User: The target is arsenate reductase from Marivirga atlantica, possibly a single domain of it, and the binder is an 88-residue minibinder.
Target: MEINFIYNSNALQEREALGYVKSLGNHKINETDVYNNALTERMLADIARKLNVMVSDLLDPENDKYKDELKDADFEDNDILKMICEDFSLLRTPIMLFKEGAKFVKSPYDTNSIDMALEDIQSTMANSDEK
Starting binder: MKDKDKDSGESRRERRRRQQEEYFAKADKIDARWLQAAADGTLSVEDFTDEEISTIQGALQFQYGVKFPRGVTPEEVIAAARRYFRRQ

This is the structural model for those sequences.
Amino acid sequence: MEINFIYNSNALQEREALGYVKSLGNHKINETDVYNNALTERMLADIARKLNVMVSDLLDPENDKYKDELKDADFEDNDILKMICEDFSLLRTPIMLFKEGAKFVKSPYDTNSIDMALEDIQSTMANSDEK
Amino acid sequence: MKDKDKDSGESRRERRRRQQEEYFAKADKIDARWLQAAADGTLSVEDFTDEEISTIQGALQFQYGVKFPRGVTPEEVIAAARRYFRRQ
């Protein structure tokens, strides 16, 4: 099964999470590093749709700028998308994309969190196409 | 009440969901235009704004698996779209 792993290559924990997922050897992992590949406003909007969340939910709740400036503000979706594309530290990463949807990796330093996200993906893909 | 929109009692979350849906409706119209132009062999950077070309780039990357480096130009995006659909 093919998964696009969207991550921040400046974050050690996210690089380690990618390495863990690849070591399992049961999925084809395509990497998207937010700092080396174009990640456009359209792609971010599509990711929010696949996650079944609002654009504002793409903002990392642990980010200091989010907590201090954005959490209680009423920005339009276009402004949020633009802000993320100007500063990818605002984007909640990692994200696993697959054919039928997407999942956040909530705690990239915790292999249980990663395993749970992968189990959800496997369940979703098995239900959609049992070949 | 000041976070609500237009007397409807629509919450902030509901307004944002509606805005997201409007965004995709607009993107779908842009996709219809550029995909038709690509099929016709008439796709030109001059027919689209930079914002519309960003939508085309997103479609190429997300839906068609074309990868671009950061800093790609609108002209490069359109050239890649032409190459992709010429090969069909």
The structures and the outcomes discussed here are all computed from predicted complexes, not measured. The first swap is Phe24Ile in the binder's second helix. What does Phe24 do, and what follows?

Expert: In the starting design, Phe24 lies against Ala45, Asp46 and Arg49, all on one target helix. With isoleucine there, the modelled interface neither improves nor deteriorates, so the starting design stays the incumbent. The binder does move, however. Ile24 now rests against the target's Glu100, and binder residues Arg12 and Arg15 lose their salt bridges to Asp74, while Arg16, Gln20 and Tyr23 pick up new contacts. A smaller, non-aromatic side chain probably holds the original spot less well, but the contacts don't show why the two poses come out level.

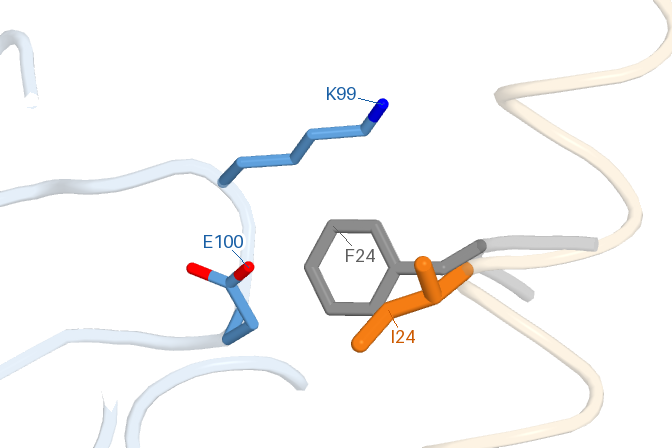
Phe24Ile, with the old side chain gray, the new one orange and target residues Lys99 and Glu100 blue; the old binder is laid onto the new pose. Here and below, any dashes link polar atoms that lie close in one sampled model; the description keeps to bonds found in a majority of the models.

User: Next come two neighbours in the loop after helix 3, Phe68Glu and Pro69Phe. What are they doing beforehand?

Expert: Phe68 pairs with the target's Ala38 through a hydrogen bond between the two backbones, and Pro69 only grazes Asn36 and Ala38. With both swaps in, the modelled interface deteriorates, and the incumbent is unchanged. The prediction no longer settles on a reliable pose, so there are no new contacts to interpret. Glutamate puts a charge where an aromatic ring was, which may unsettle the loop, but the pair can't be separated.

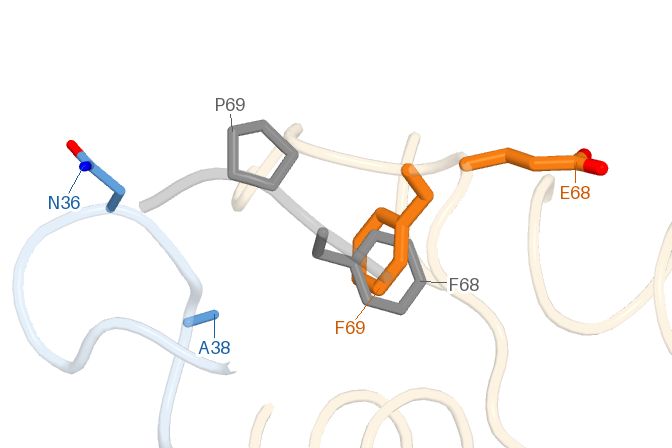
Phe68Glu and Pro69Phe beside target residues Asn36 and Ala38, with the variant laid onto the earlier design's pose.

User: Then a single swap in helix 3, Thr55Asn. Thr55 sits against the target's Arg42. Does asparagine change much?

Expert: It does: the modelled interface improves, and Asn55 is carried forward in a new incumbent. Asn55 stays against Arg42 and adds a hydrogen bond to it. Nearby, the binder's Phe62 gains contact with Ile47, while Arg70 loses Phe88. Since this swap stands alone, the gain belongs to it, and the likely reason is that asparagine's polar amide suits a charged arginine better than threonine does.

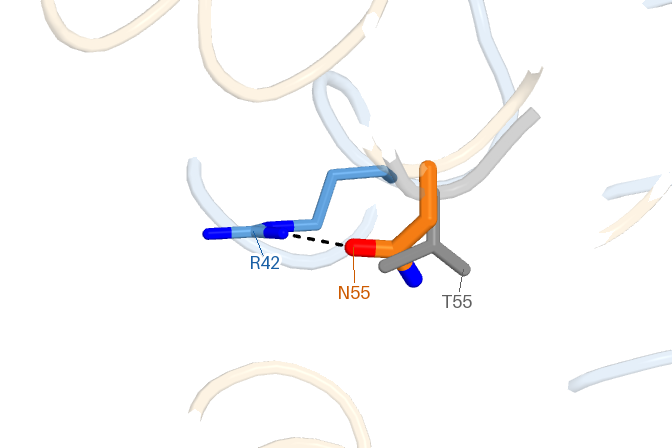
Thr55Asn beside target residue Arg42.

User: Three swaps now arrive together: Gln20Tyr and Phe24Tyr in helix 2, and Phe68Leu in the loop. What is at stake?

Expert: Gln20 has only a light touch on Arg49. Phe24 still covers Ala45, Asp46 and Arg49, and Phe68 still makes its backbone pairing with Ala38. The modelled interface deteriorates sharply, so the Asn55 design remains the incumbent. No dependable pose comes out, and the blame can't be divided among the three. One possibility is that two bulky tyrosines crowd a helix face where Gln20 had been slim.

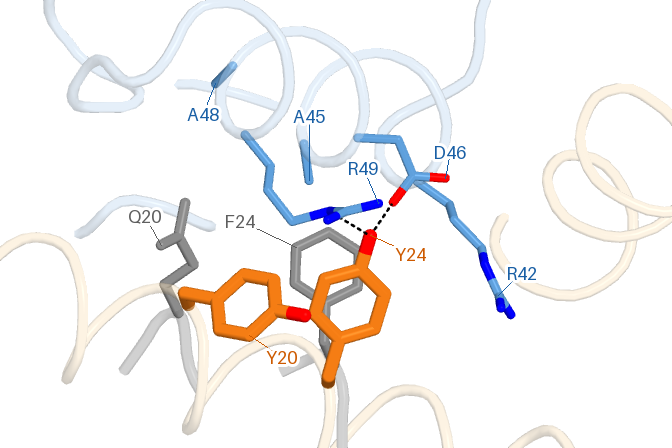
Gln20Tyr and Phe24Tyr near target residues Arg42, Ala45, Asp46, Ala48 and Arg49.

User: What about Gln20Thr together with two loop swaps, Lys67Arg and Arg70Phe?

Expert: Lys67 reaches the backbone of Glu31, on a target strand, with a side-chain hydrogen bond. Arg70 does the same to the backbone of Tyr35 and lies along Asn36 and Asn37. Gln20 again just brushes Arg49. Here too the modelled interface deteriorates sharply, and the incumbent stands. The pose is unreliable, so the loss can't be traced contact by contact. Phenylalanine can't replace arginine's side-chain hydrogen bond, though, which may be part of the cost.

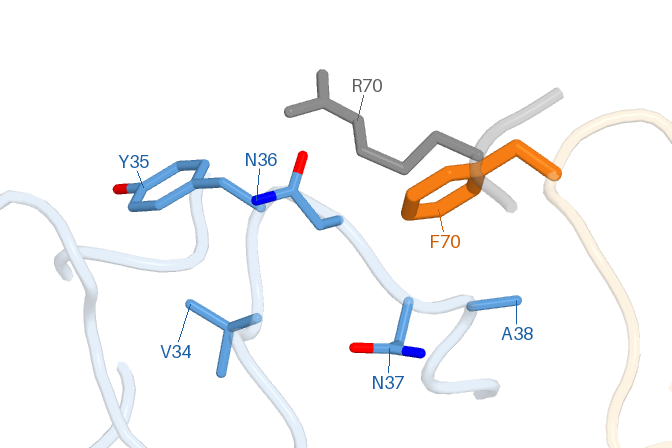
Arg70Phe near target residues Val34, Tyr35, Asn36, Asn37 and Ala38.

User: Arg70 is swapped again, this time to isoleucine, alongside Ala59Asp in helix 3 and Lys67Asn. Ala59 has only a slight contact with Arg42. How does this set do?

Expert: The modelled interface deteriorates, and nothing is carried forward. Asn67 keeps the hydrogen bond to Glu31's backbone and adds contact with Asn37. Ile70 still rests on Tyr35 and Asn36 but has lost its hydrogen bond, and Asp59 finds no lasting partner. The binder also shifts, and the salt bridges from Arg12, Arg15 and Arg16 to Asp74 all disappear. Losing that many charged pairs probably outweighs the few new contacts, whichever swap causes the shift.

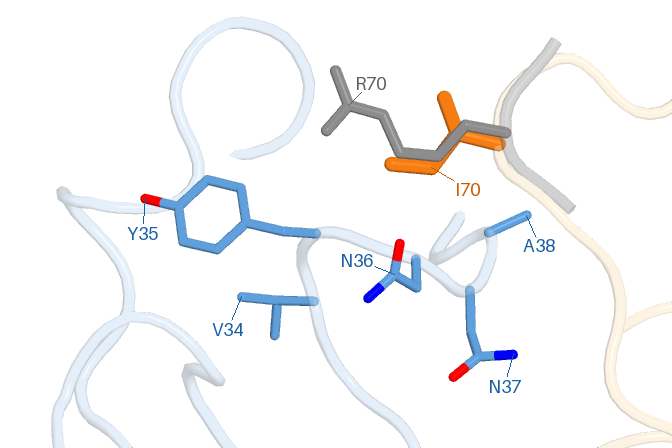
Arg70Ile near target residues Val34, Tyr35, Asn36, Asn37 and Ala38.

User: Next are Gln20Lys, Phe62Tyr and Lys67Gln. What does Phe62 hold in helix 3?

Expert: Phe62 fills a largely greasy patch made by Met43, Asp46, Ile47, Lys50 and Leu97. Gln20 and Lys67 have the roles already described. With the three swaps, the modelled interface deteriorates, leaving the incumbent in place. Tyr62 keeps most of the patch but loses Met43. Gln67 holds Glu31's backbone and adds a hydrogen bond to Thr32, while Lys20 makes no lasting contact. Farther off, Arg15 loses Asp74 and Arg16 loses Met54. Tyrosine's polar hydroxyl may fit the greasy patch poorly, but the swaps come as a set.

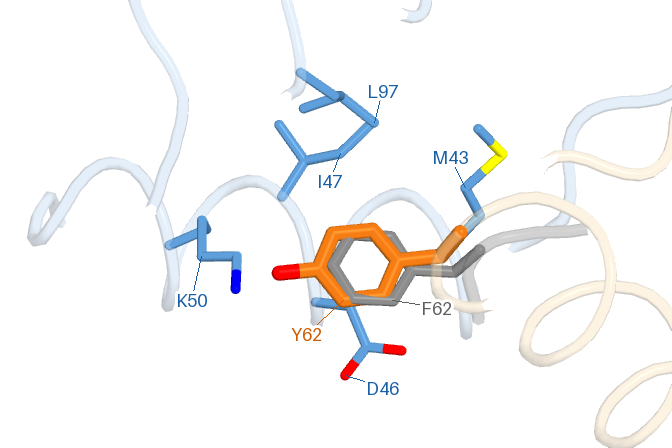
Phe62Tyr near target residues Met43, Asp46, Ile47, Lys50 and Leu97.

User: Phe62Tyr returns with different company, Gln61Ile and Pro69Gln. What does Gln61 contribute?

Expert: Its side chain hydrogen-bonds to the backbone of Ala38, in a target loop, and it also rests on Met43. The result is a sharp one: the modelled interface deteriorates badly, and the incumbent holds. No trustworthy pose is left to examine. Isoleucine can't make Gln61's hydrogen bond, a plausible part of the loss, though the other two swaps may share in it.

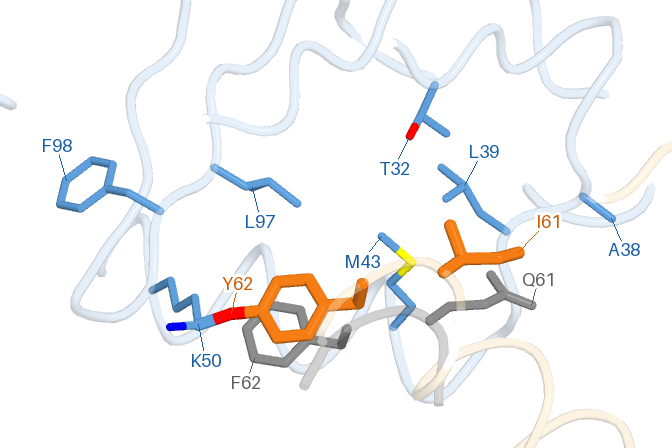
Gln61Ile and Phe62Tyr near target residues Thr32, Ala38, Leu39, Met43, Lys50, Leu97 and Phe98.

User: Now a lone swap, Gln63Pro, near the end of helix 3. Gln63 touches Arg42 only lightly. Does it matter?

Expert: The modelled interface deteriorates, so Gln63 stays. Pro63 makes no lasting contact with the target, and Phe62 next door loses Ile47. Proline is a poor fit within a helix, so the likely harm is to the helix that presents its neighbours, more than to Gln63's own small contact.

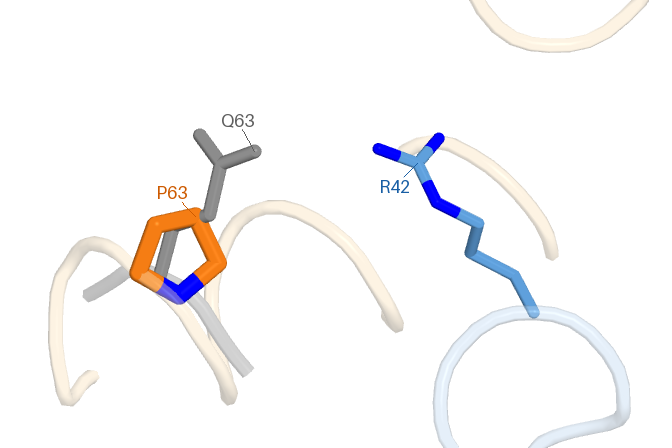
Gln63Pro beside target residue Arg42.

User: Ala59Ile and Phe68His come next, one in helix 3 and one in the loop. What happens to Phe68's pairing with Ala38?

Expert: The pairing is lost, and the modelled interface deteriorates; the incumbent is the same as before. His68 merely skims Asn36 and Asn37, and Ile59 touches Arg42 no more than alanine did. Asp28 gains a salt bridge to Arg49 and Phe62 reaches Leu39, but Asn55 loses its hydrogen bond to Arg42, Gln57 loses Thr40 and Phe62 loses Lys50. The likely reason is that the lost polar contacts cost more than the new ones return.

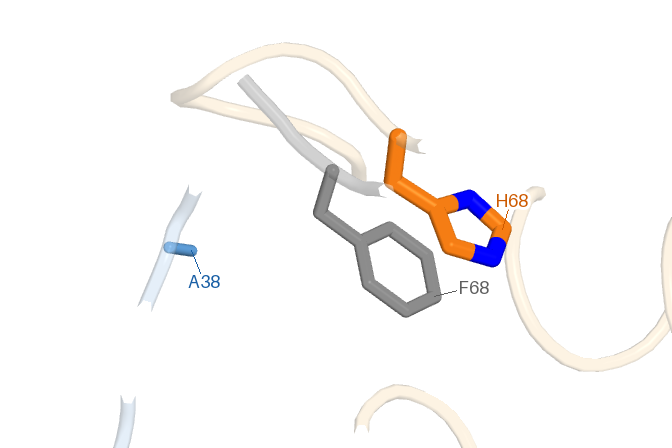
Phe68His beside target residue Ala38.

User: Then Gln57His in helix 3 with Lys67Arg in the loop. Gln57 lies against Thr40, and Lys67 still bonds to Glu31's backbone. Is arginine a fair stand-in for lysine?

Expert: Not in this pair: the modelled interface deteriorates, and both original residues are kept. Arg67 only skims Glu31 and Asn37, without the hydrogen bond, while His57 moves from Thr40 to Ala38. Gln20 does gain a hydrogen bond to Val53's backbone. Arginine has lysine's charge but more bulk, which may be why it doesn't settle into the same place.

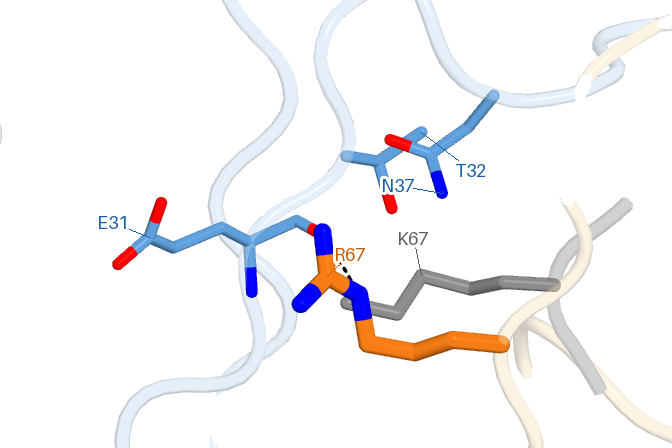
Lys67Arg near target residues Glu31, Thr32 and Asn37.

User: Asp3Ser, in helix 1, is paired with Arg16His in helix 2. Asp3 touches nothing on the target. What is Arg16 doing in the incumbent?

Expert: Quite a lot: it lies against Met54, forms salt bridges with Asp74 and Asp77, and hydrogen-bonds to Phe75's backbone. Even so, the modelled interface improves with the two swaps, and both are carried forward. His16 keeps Met54, contacts Glu76 and Asp77, and hydrogen-bonds to Asp77. Around it, Arg13 gains Met54, Gln19 gains Asp77, and Gln20 gains a bond to Val53's backbone. The smaller histidine may leave room for these neighbours. Ser3 still touches nothing, so its share is unknown.

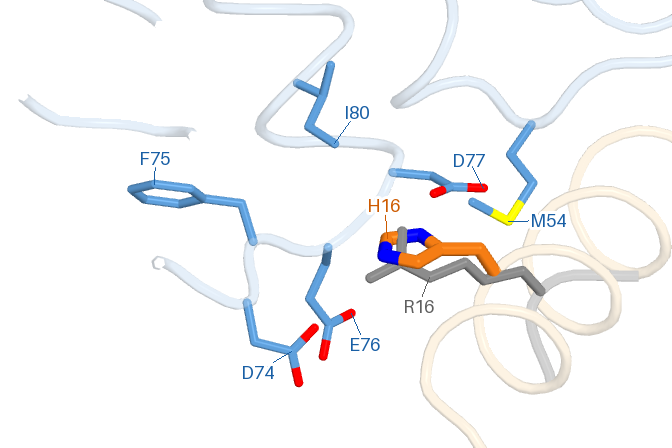
Arg16His near target residues Met54, Asp74, Phe75, Glu76, Asp77 and Ile80.

User: Three more swaps: Arg12Glu, Phe24Trp and Phe68Trp. Arg12 has a salt bridge to Asp74, and the two phenylalanines hold their usual places. What comes of it?

Expert: The modelled interface deteriorates, and the His16 design stays the incumbent. Trp24 covers everything Phe24 did and adds Arg42, and Trp68 keeps the backbone pairing with Ala38, yet Glu12 has no lasting contact. Arg13 also loses Met54, and Tyr23 loses Leu81. The clearest suspect is Glu12, since its negative charge faces the like charge of Asp74, though the set doesn't prove it.

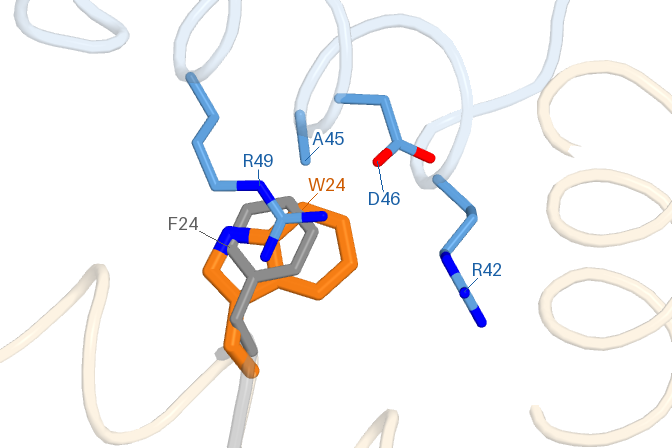
Phe24Trp near target residues Arg42, Ala45, Asp46 and Arg49.

User: Now Gln20Met, Ala59Leu and Phe62Met. Gln20 currently bonds to Val53's backbone, Ala59 grazes Arg42, and Phe62 fills its patch. Do these greasier choices pay?

Expert: Together they do: the modelled interface improves, and all three swaps join the incumbent. Met20 gives up the hydrogen bond but lies against Ala45, Val55 and Asp77. Leu59 makes fuller contact with Arg42, and Met62 touches all five residues that Phe62 did. Lys67 gains Asn37, while Arg12 and Arg13 lose contacts with Asp74 and Met54. Added hydrophobic surface is the probable reason, with no way to rank the three.

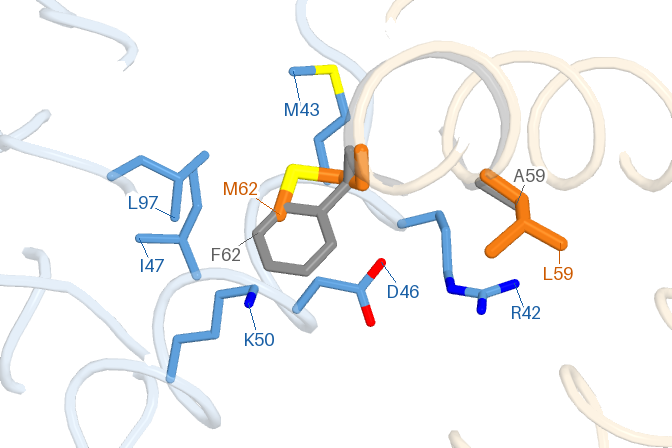
Ala59Leu and Phe62Met near target residues Arg42, Met43, Asp46, Ile47, Lys50 and Leu97.

User: Asp31Leu in helix 2 comes with Gln57His and Lys67Phe. What does Asp31 hold?

Expert: Asp31 forms a salt bridge with Arg42. Gln57 rests on Thr40, and Lys67 bonds to Glu31's backbone and lies against Asn37. The modelled interface deteriorates sharply, so none of the swaps is kept. The pose can't be relied on, which hides the details. Leucine has no charge to offer Arg42, and phenylalanine can't make lysine's side-chain hydrogen bond, so lost polarity is a reasonable suspect.

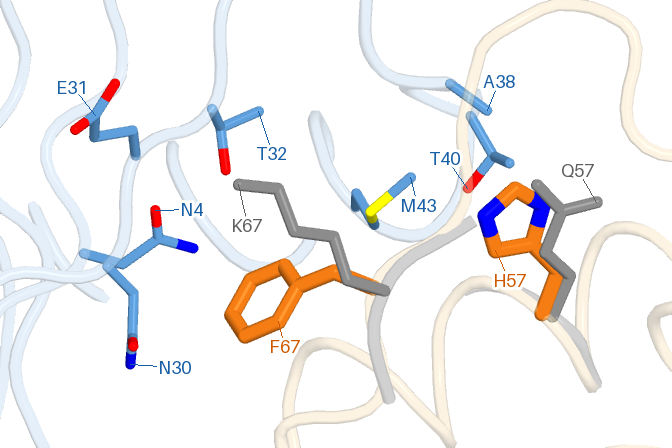
Gln57His and Lys67Phe near target residues Asn4, Asn30, Glu31, Thr32, Ala38, Thr40 and Met43.

User: Arg12Gln, Tyr23Phe and Arg70Leu are next. Arg12 now only brushes Asp74, and Arg70 lies along Tyr35, Asn36 and Asn37. And Tyr23?

Expert: Tyr23 lies against Arg42, Ala45 and Leu81, and its side chain hydrogen-bonds to Arg42's backbone. With the three swaps, the modelled interface stays level, and the incumbent is retained. Phe23 loses the hydrogen bond but keeps all three neighbours. Gln12 brushes Asp74 as before, and Leu70 keeps its contacts and adds Ala38. Most of the contact surface survives, which probably explains the even result.

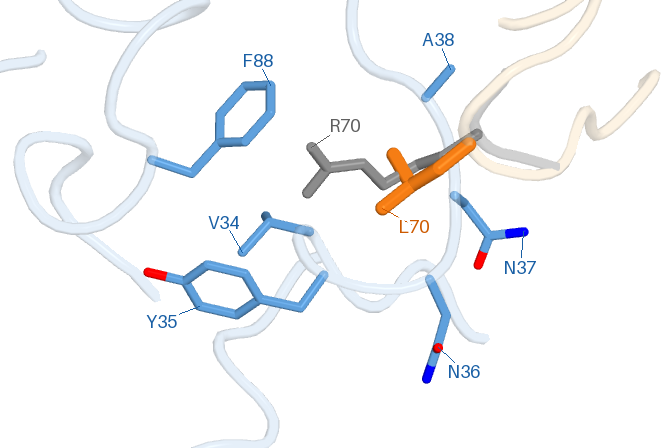
Arg70Leu near target residues Val34, Tyr35, Asn36, Asn37, Ala38 and Phe88.

User: Lys2Pro in helix 1 and Arg86Ser in helix 4 look remote. Does either residue meet the target?

Expert: Neither does, before or after the swaps. The modelled interface holds steady, and the incumbent keeps Lys2 and Arg86. With no contacts at either site, there is little for the change to act on directly.

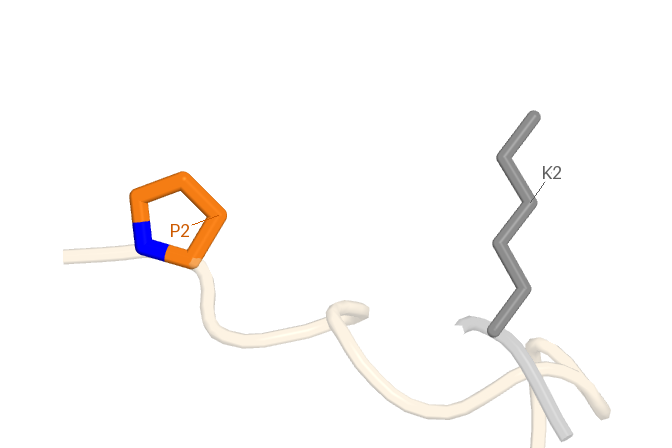
Lys2Pro, with the old binder laid onto the new pose; no target residue is close enough to be drawn.

User: Tyr23Phe comes back, now with Gln57Ser and Pro69Lys. Tyr23, Gln57 and Pro69 have the same contacts as before. Does the new company matter?

Expert: The modelled interface improves this time, and all three swaps are carried forward. Phe23 again keeps Arg42, Ala45 and Leu81 without the hydrogen bond. Ser57 only skims Ala38 and Thr40, and Lys69 lightly touches Asn36, Asn37 and Ala38. Gln19 gains Glu76, while Lys67 loses Asn37. These contacts don't explain the gain, and no single swap can claim it.

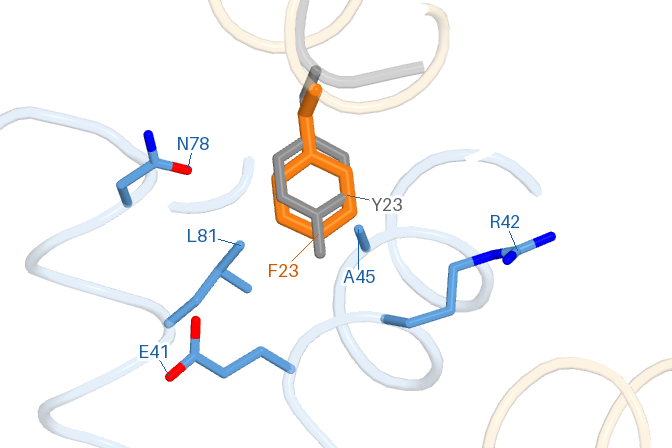
Tyr23Phe near target residues Glu41, Arg42, Ala45, Asn78 and Leu81.

User: Which design is best overall, and what does this target want from a binder?

Expert: The best is this last one, with Asp3Ser, Arg16His, Gln20Met, Tyr23Phe, Thr55Asn, Gln57Ser, Ala59Leu, Phe62Met and Pro69Lys. Its modelled interface is far better than the starting design's.
Final binder: MKSKDKDSGESRRERHRRQMEEFFAKADKIDARWLQAAADGTLSVEDFTDEEISNISGLLQMQYGVKFKRGVTPEEVIAAARRYFRRQ

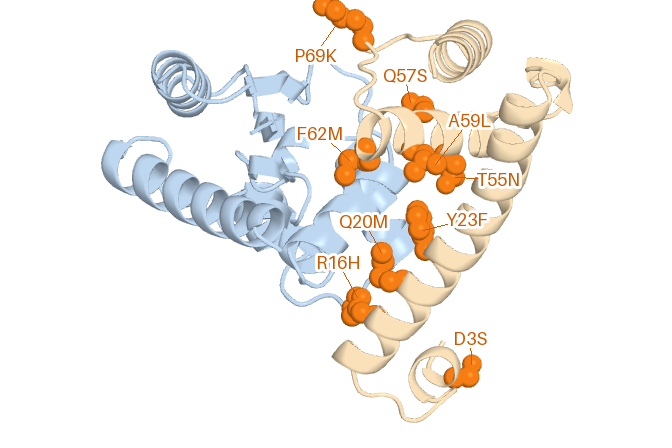
The whole final complex, with the target pale blue, the binder pale orange and the side chains that differ from the start as orange spheres.

The predictions favor a binder that matches each part of the surface in kind. Around the target's Arg42, they favor polar or acidic partners: Asn55, whose benefit is isolated, and Asp31, whose loss is seen only within a poor set. Against Ala45, Met43, Ile47 and Leu97, they favor hydrophobic side chains at 20, 23, 24 and 62. Methionine does well at 20 and 62 as part of one set, whereas tyrosine at either appears only in sets that fare worse. At 24, isoleucine alone costs nothing overall but moves the binder.

Near the acidic Asp74 and Asp77, basic or polar residues such as Arg15 and His16 look suitable, and glutamate at 12 looks risky. Along the target's strand and loop, Gln61 and Lys67 supply side-chain hydrogen bonds to the backbone. Every replacement tried at either position sits in a set that deteriorates, so both are best left alone. Arg70 is less strict: phenylalanine and isoleucine appear in losing sets, but leucine in a level one. Phe68 pairs through its backbone, yet no replacement there has helped. Proline late in helix 3 is best avoided, since that swap does harm by itself. Most of the other lessons come from swaps made together, so they are leads to test one at a time.